# Editing an antibody against a carrier domain

The starting design is an antibody Fv that sits on a largely helical surface of a carrier domain-containing protein from Actinomycetes.

Target sequence: MTARDEVVSAIGDALGDVLEREITGLTEDTRLFDDLRLDSSKVLELLMLVEMAVDITVDPDDLDIDRLRTVRSFADYVESRQAIGEGVS

Starting design: VH: EVQLVQSGAEVKKPGESLKISCKGSGYNFTKYWIGWVRQMPGKGLEWMGDIDPYESSAYYSEKFKVQVTISADKSISTAYLQWSSLKASDTAMYYCARGEFIKLFLIDYWGQGTLVTVSS VL: DIVMTQTPLSLSVTPGQPASISCRSSQSLETYYGRIFLHWYLQKPGQSPQLLIYEASKRFEGVPDRFSGSGSGTDFTLKISRVEAEDVGVYYCMQNLEDPYTFGQGTKVEIK

Folding the sequences together gives this model.
């Protein structure tokens, strides 16, 4: 399982928790707002769950909407935050 | 300067169609949601729904879901609210407003409003 | 739907005196990160609403410091330390925690 696969899996698990249901057919092209209908509170909960799962820090005030449009864009963002945090224990 | 400029006041009869517009300027139009808010005469504010102009994906509150259509044309930085068949009860002021994503859809700037009057 | 209840619905204030408006939500608007999904708007006579305070206590750009907001959970307050003639209008609290977004009934502030 690649590091990317682990990030995508963590996002999928977090989405299931946030939406309180199992999400079938999730792909990297799944749209967080347009397909899954996340609102403000669910986005914040998603960020929190992913932060905990992959041990990164996210500032919601610094997020661009383009980083949250799809699972792909969010996974890309998470990986960029992992790269910045590398070497800090 | 951020501006949302709405189309002018409309006087209509029941059963007629109507499409009103909201043009955004002074910012990157596709980085923000456009929401629509109704204010009936002498009443408060009601959120109707919004649109992501990047994807042209609209959301509606349950109350308004079958009554209106929200759309956008990002090539001209414009969002629309439209009715296929107006009712007298649609008489109201309609505002568009911008949802700022970095504050998780905070509504920060509003258009000037479009008064829609529907009477026989 | 989250119900937003404002009190009072009408307020008549002598110029230069303070004003206080309460807003109560039917459920908590506060999250783990201290983010608060409660915002205040002013609609002056004949104008569209304008944002005053976001996240319960943060002043939007250009808003005078005589406006302040406080509160947490389900109970929120907007205060005007010294009401001026330009402050007349209807004040609304609003939640954007969950769909549908909802507004309070409004509090009309007038000068007497």
């Amino acid at each position: 399982m690649t590091a990317r696969d682990e990030v995508v899996s963590a996002i999928g698990d977090a989405l299931g928790d946030v939406l309180e249901r199992e999400i079938t057919g999730l792909t990297e092209d799944t749209r967080l707002f347009d397909d899954l209908r996340l609102d403000s509170s669910k986005v914040l909960e998603l960020l929190m769950l992913v932060e905990m799962a992959v041990d990164i820090t996210v500032d919601p005030d610094d997020l661009d909407i383009d980083r949250l449009r799809t699972v792909r864009s969010f996974a890309d963002y998470v990986e960029s935050r992992q790269a910045i945090g590398e070497g800090v224990s | 300067e951020v501006q949302l400029v709405q189309s002018g006041a409309e006087v209509k009869k029941p059963g007629e169609s109507l499409k009103i517009s909201c043009k955004g300027s002074g910012y990157n139009f596709t980085k923000y949601w456009i929401g629509w808010v109704r204010q009936m005469p002498g009443k408060g504010l009601e959120w109707m729904g919004d649109i992501d102009p990047y994807e042209s994906s609209a959301y509606y509150s349950e109350k308004f879901k079958v009554q209106v259509t929200i759309s956008a044309d990002k090539s001209i930085s414009t969002a629309y609210l439209q009715w296929s068949s107006l009712k007298a009860s649609d008489t109201a002021m309609y505002y568009c407003a911008r949802g700022e994503f970095i504050k998780l859809f905070l509504i920060d700037y509003w258009g000037q409003g479009t008064l829609v009057t529907v009477s026989s | 739907d989250i119900v937003m209840t404002q009190t009072p619905l009408s307020l008549s204030v002598t110029p230069g005196q303070p004003a206080s408006i309460s807003c109560r939500s039917s459920q908590s608007l506060e999250t783990y990160y201290g983010r608060i999904f409660l915002h205040w708007y002013l609609q002056k006579p004949g104008q569209s609403p304008q944002l005053l305070i976001y996240e319960a206590s943060k002043r939007f750009e250009g808003v005078p410091d005589r406006f302040s907001g406080s509160g947490s959970g389900t109970d929120f307050t907007l205060k005007i330390s010294r009401v001026e003639a330009e402050d007349v209008g209807v004040y609304y609290c609003m939640q954007n925690l969950e769909d549908p977004y909802t507004f309070g009934q409004g509090t009309k502030v007038e000068i007497k």

Binder residues are marked HC (heavy chain) or LC (light chain), and residues without a prefix belong to the target. Numbering is sequential along each chain and follows no antibody scheme.

CDR-H1 and CDR-H2 face charged target residues, including D34, D66 and R69. CDR-H3 lies against F33, L44 and I65, while CDR-L1 covers the helix bearing L44 and M48, and CDR-L3 meets D39, S40 and S41.

All structures here are computed, and every gain, loss or tie is likewise an estimate, not a measurement. Each mutant is compared with the parent sequence, the best design up to that point.

## 1. What does LC T31V do?

LC T31, in CDR-L1, only grazes target L44. Predicted binding is about the same with valine, so the parent sequence stays. The valine makes no lasting contact, although LC Y33 gains a hydrogen bond to the M48 backbone. The threonine hydroxyl appears dispensable.

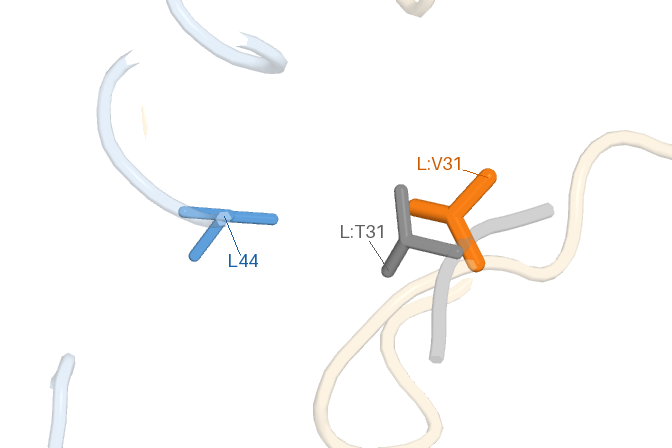
LC T31V beside target L44, with the old side chain gray, the new one orange and the target blue. Each close-up shows one of several predicted models, with close polar atoms joined by dashes; the discussion ignores those that don't recur across predictions.

## 2. How do LC L97Y and LC E98Q fare?

In CDR-L3, LC L97 rests on S41 and hydrogen-bonds to it through the backbone, while LC E98 hardly reaches D39. The mutant is level by the score and is set aside. Tyrosine still contacts S41 but lacks the backbone-to-backbone bond, glutamine remains peripheral, and LC Y32 loses M48. The larger ring seems to add little here.

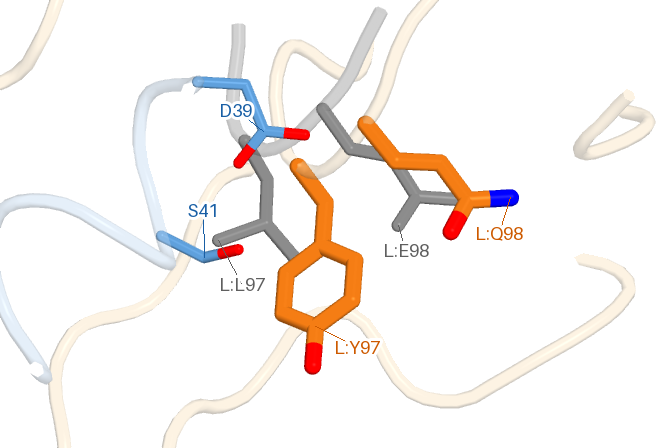
LC L97Y and LC E98Q with target D39 and S41.

## 3. What follows from HC F101M and HC F105Q?

Both CDR-H3 rings press against target F33, with HC F101 also touching I65 and HC F105 touching D39 and S40. Predicted binding is far weaker, and the edits are dropped. The mutant cannot be placed reliably on the target. Lost aromatic packing is a likely cause, though neither edit is tested alone.

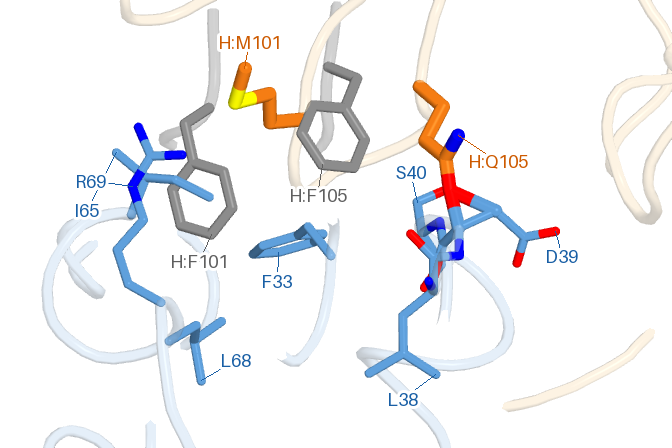
HC F101M and HC F105Q among target residues including F33, S40 and I65.

## 4. What happens with LC R35K and LC D99Y?

LC R35, in CDR-L1, lies on L44 and forms a salt bridge with D61. LC D99, in CDR-L3, sits near the similarly negative D39. This mutant is superior by the score and becomes the parent sequence.

Lysine preserves both arginine contacts, tyrosine packs against D39, and LC Y33 gains a hydrogen bond to the M48 backbone. Trading charge repulsion for packing plausibly explains the gain, but the paired edits cannot be credited separately.

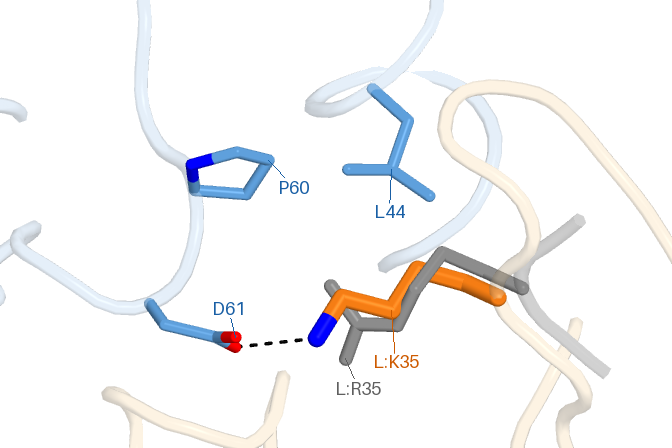
LC R35K with target L44, P60 and D61.

## 5. What is the effect of HC D52H and HC E55R?

In CDR-H2, HC D52 forms a salt bridge with R69 and HC E55 with R31, although both lie near the acidic D34. The pair is expected to hurt greatly and is discarded. No dependable bound structure emerges. Removing the partners of both arginines, and putting positive charge near R31, probably outweighs any relief near D34.

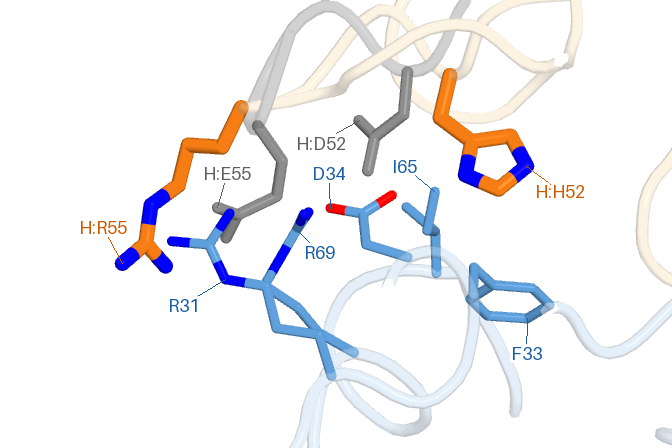
HC D52H and HC E55R near target R31, D34 and R69.

## 6. How does HC I102K compare?

HC I102, in CDR-H3, merely brushes P60, D61 and L63. Predicted binding is stronger with lysine, and the edit is carried forward. The new side chain lies against D62 and forms a salt bridge with it, while HC L104 gains packing against V43 and L63. A long, positive side chain apparently suits this acidic loop better than a branched hydrocarbon.

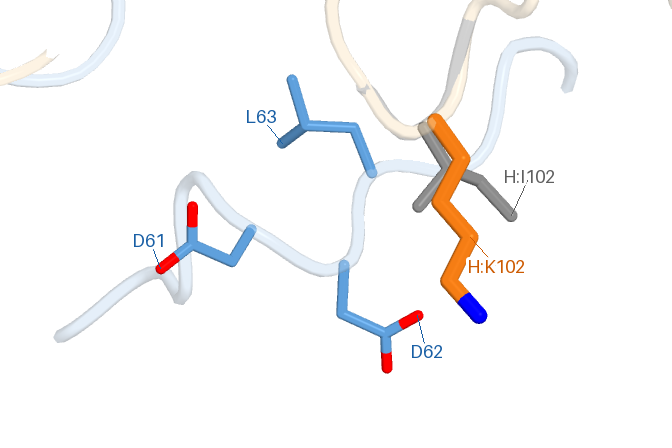
HC I102K with target D61, D62 and L63.

## 7. What does HC Y54R do?

The ring of HC Y54, in CDR-H2, rests against R69. By the score the mutant is inferior, so tyrosine stays. Arginine forms a salt bridge with D66 but also holds its positive charge against R69, and HC L104 loses V43. The repulsion may cost more than the new bridge supplies.

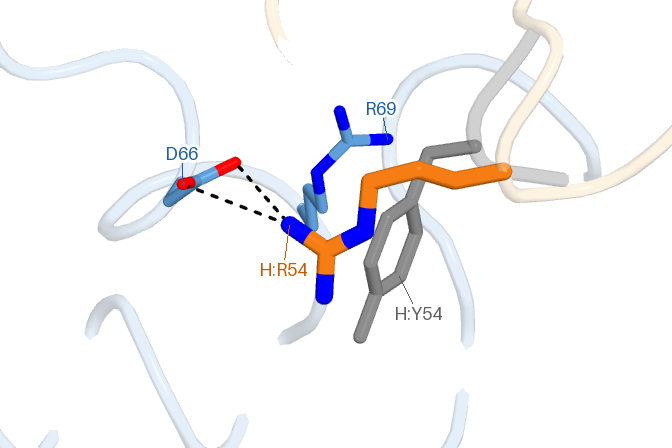
HC Y54R with target D66 and R69.

## 8. What comes of HC F101R and HC F105N?

HC F101 now contacts F33, L63, D64, I65 and L68, and HC F105 contacts F33 and S40. The mutant is far inferior by the score and is not kept. Its placement is too uncertain to assign contacts. As in mutant 3, both rings are gone, suggesting that this mostly hydrophobic patch needs at least one of them.

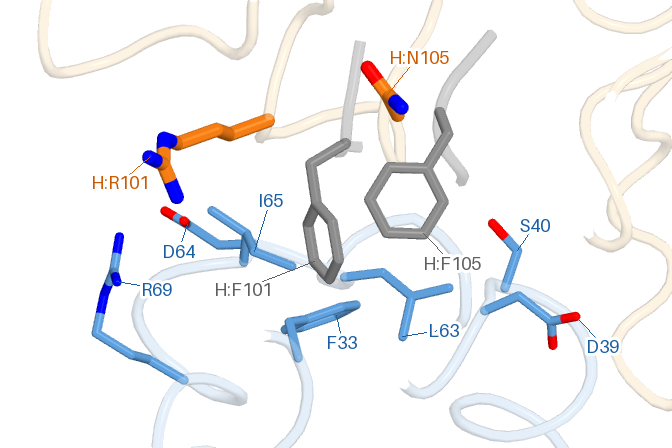
HC F101R and HC F105N among target residues including F33, L63 and I65.

## 9. How do HC Y54F and HC L104I fare?

HC Y54 leans on R69. HC L104, in CDR-H3, nestles against V43, L44 and L63, with its backbone hydrogen-bonded to S40. Predicted binding is weaker, leaving the parent sequence unchanged.

Phenylalanine keeps the R69 contact, whereas isoleucine touches only S40 and loses the hydrogen bond. Branching closer to the backbone may spoil the fit, though an effect of the missing tyrosine hydroxyl cannot be excluded.

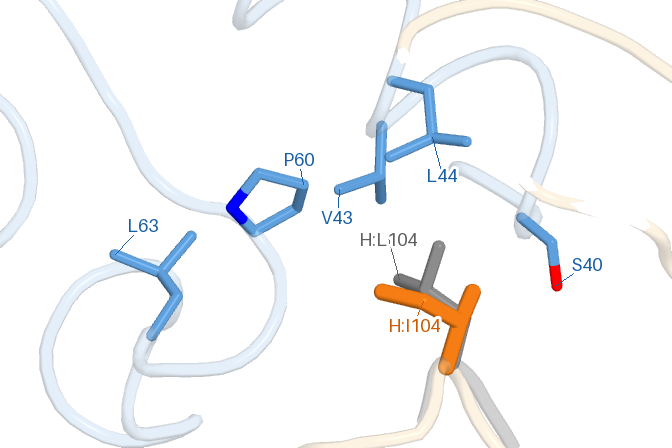
HC L104I with target S40, V43, L44, P60 and L63.

## 10. What happens with HC I107M?

HC I107 belongs to CDR-H3 but has no persistent contact with the target. The edit is expected to make little difference and is not adopted. Methionine does not engage the target either, which probably explains the tie.

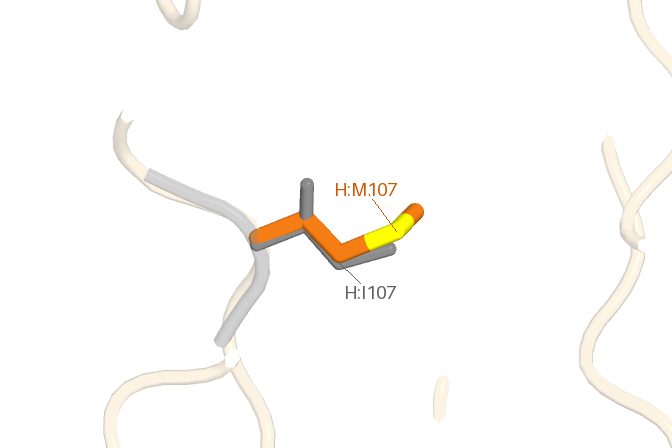
HC I107M, with no target residue near enough to draw.

## 11. What is the effect of LC T31A and LC L97Y?

LC T31 skims L44, while LC L97 touches S41 and shares a backbone-to-backbone hydrogen bond with it. Together the edits are expected to help, and both enter the parent sequence.

Alanine lightly touches S41 and L44. Tyrosine keeps the leucine's contacts and adds another hydrogen bond from its backbone to S41, and HC D52 gains packing against D34. Since LC L97Y brings no gain in mutant 2, its surroundings may matter. Alanine might leave room for the ring, but neither edit is isolated.

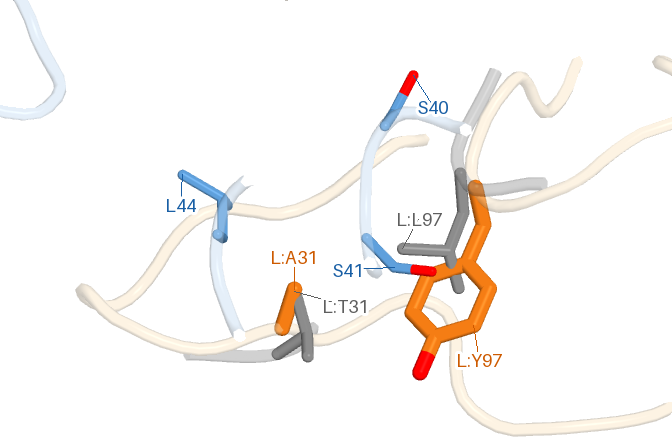
LC T31A and LC L97Y with target S40, S41 and L44.

## 12. How do HC Y54H and HC S57T compare?

In CDR-H2, HC Y54 lies against R69, and HC S57 touches D34 and hydrogen-bonds to D34 and R37. Predicted binding is essentially unchanged, and neither edit is kept. Histidine maintains the R69 contact, so another ring seems acceptable. Threonine holds D34 but loses R37, a loss perhaps offset by HC E55 no longer having its charge near D34.

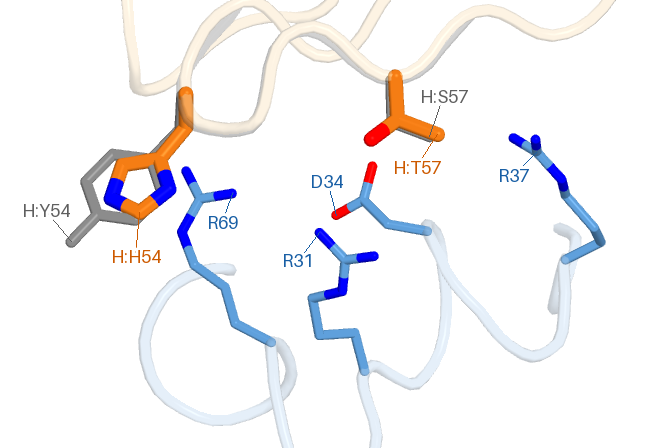
HC Y54H and HC S57T with target R31, D34, R37 and R69.

## 13. What does HC A58K do?

HC A58, in CDR-H2, hydrogen-bonds to R37 through its backbone. Lysine is expected to hurt, so alanine remains. The lysine scarcely reaches D34, and the R37 bond disappears. HC K31 loses I65 and HC D52 loses D34, although LC Y101 gains a hydrogen bond to S40. A bulky positive residue near R37 may shift the heavy chain loops.

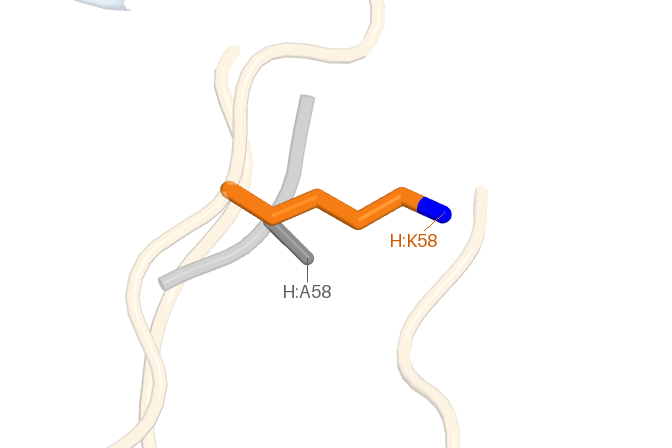
HC A58K, with no target residue within drawing range.

## 14. What follows from HC D52E and LC Y97M?

HC D52 pairs with R69 and sits against D34, while LC Y97 packs and hydrogen-bonds at S41. The mutant is inferior by the score and is dropped.

Glutamate keeps the salt bridge, and methionine keeps the S41 contacts. However, HC E52 and HC E55 no longer pack against D34, HC S57 loses R37 and HC L104 loses V43, while HC F105 gains D39. The longer acid may unsettle CDR-H2, but either edit could be responsible.

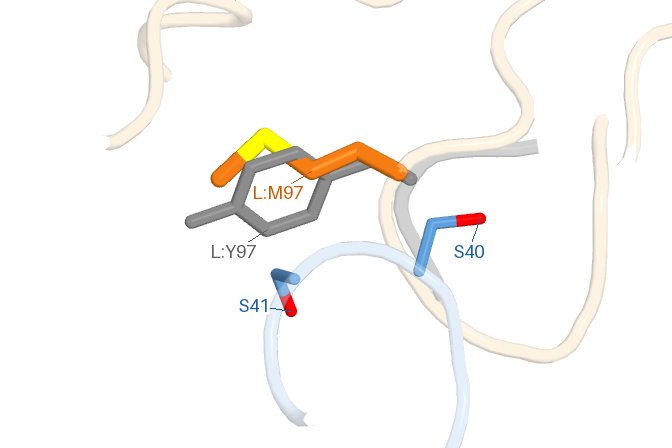
LC Y97M with target S40 and S41.

## 15. What comes of HC L104V and LC Y99F?

HC L104 contacts V43, L44 and L63, and LC Y99 rests on D39. Their backbones hydrogen-bond to S40 and D39, respectively. Predicted binding is weaker, and the parent sequence stands.

Valine reaches only S40 and L44, phenylalanine still touches D39, and both hydrogen bonds vanish. Contacts elsewhere shift as in mutant 13. Valine is probably too short for the leucine's site, although the LC edit may contribute.

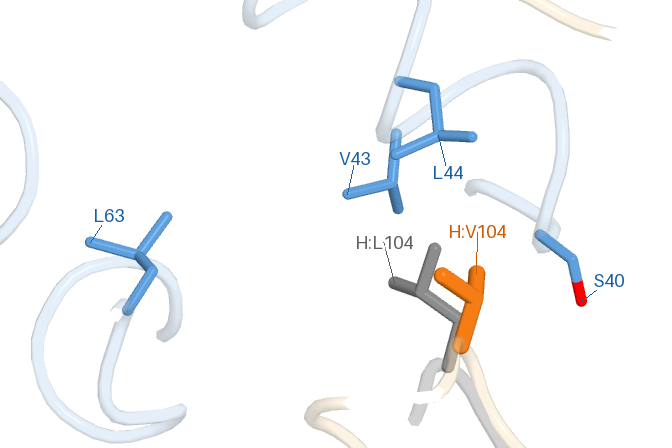
HC L104V with target S40, V43, L44 and L63.

## 16. How do HC Y54E and LC Y33M fare?

HC Y54 touches R69. LC Y33, in CDR-L1, sits among L44, L47, M48, E51 and P60, hydrogen-bonding to E51 and the M48 backbone. Predicted binding is much weaker, and both edits are discarded.

Glutamate still lies against R69, but methionine holds no stable contact. HC K31 also loses I65, and HC D52 loses D34. Removing the ring and hydroxyl of LC Y33 is the likelier cause, though that edit is not tested alone.

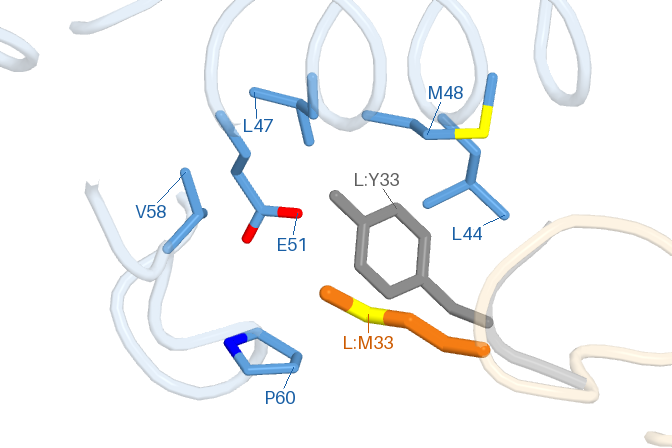
LC Y33M among target residues including L44, M48 and E51.

## What does this target want from a binder?

The best design is mutant 11, which carries HC I102K, LC T31A, LC R35K, LC L97Y and LC D99Y. Its predicted binding is far stronger than that of the starting design, and its interface is modelled with confidence.

Final design: VH: EVQLVQSGAEVKKPGESLKISCKGSGYNFTKYWIGWVRQMPGKGLEWMGDIDPYESSAYYSEKFKVQVTISADKSISTAYLQWSSLKASDTAMYYCARGEFKKLFLIDYWGQGTLVTVSS VL: DIVMTQTPLSLSVTPGQPASISCRSSQSLEAYYGKIFLHWYLQKPGQSPQLLIYEASKRFEGVPDRFSGSGSGTDFTLKISRVEAEDVGVYYCMQNYEYPYTFGQGTKVEIK

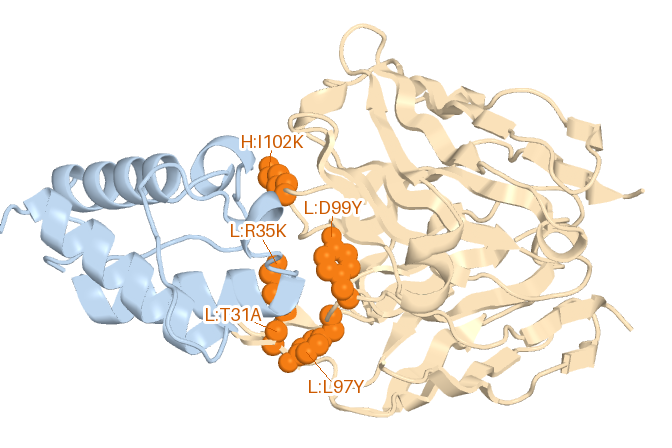
The final complex, with the target pale blue, the binder pale orange and side chains that differ from the start as orange spheres.

The predictions favor a hydrophobic center, with aromatic rings at HC 101 and HC 105 against F33, and leucine at HC 104 against V43, L44 and L63. They also favor tyrosine at LC 33, where it both packs and hydrogen-bonds around M48 and E51.

Around that center, they favor complementary charges: acids at HC 52 and HC 55 for R69 and R31, lysine at HC 102 for D62, and a positive residue at LC 35 for D61. A ring at HC 54, a small residue at HC 58, and tyrosines at LC 97 and LC 99 complete the preferred surface. Much of this rests on paired edits, and only HC I102K shows a predicted gain on its own.

The predictions argue against removing both central phenylalanines, replacing HC L104 with isoleucine or valine, and bringing positive side chains close to the target's arginines.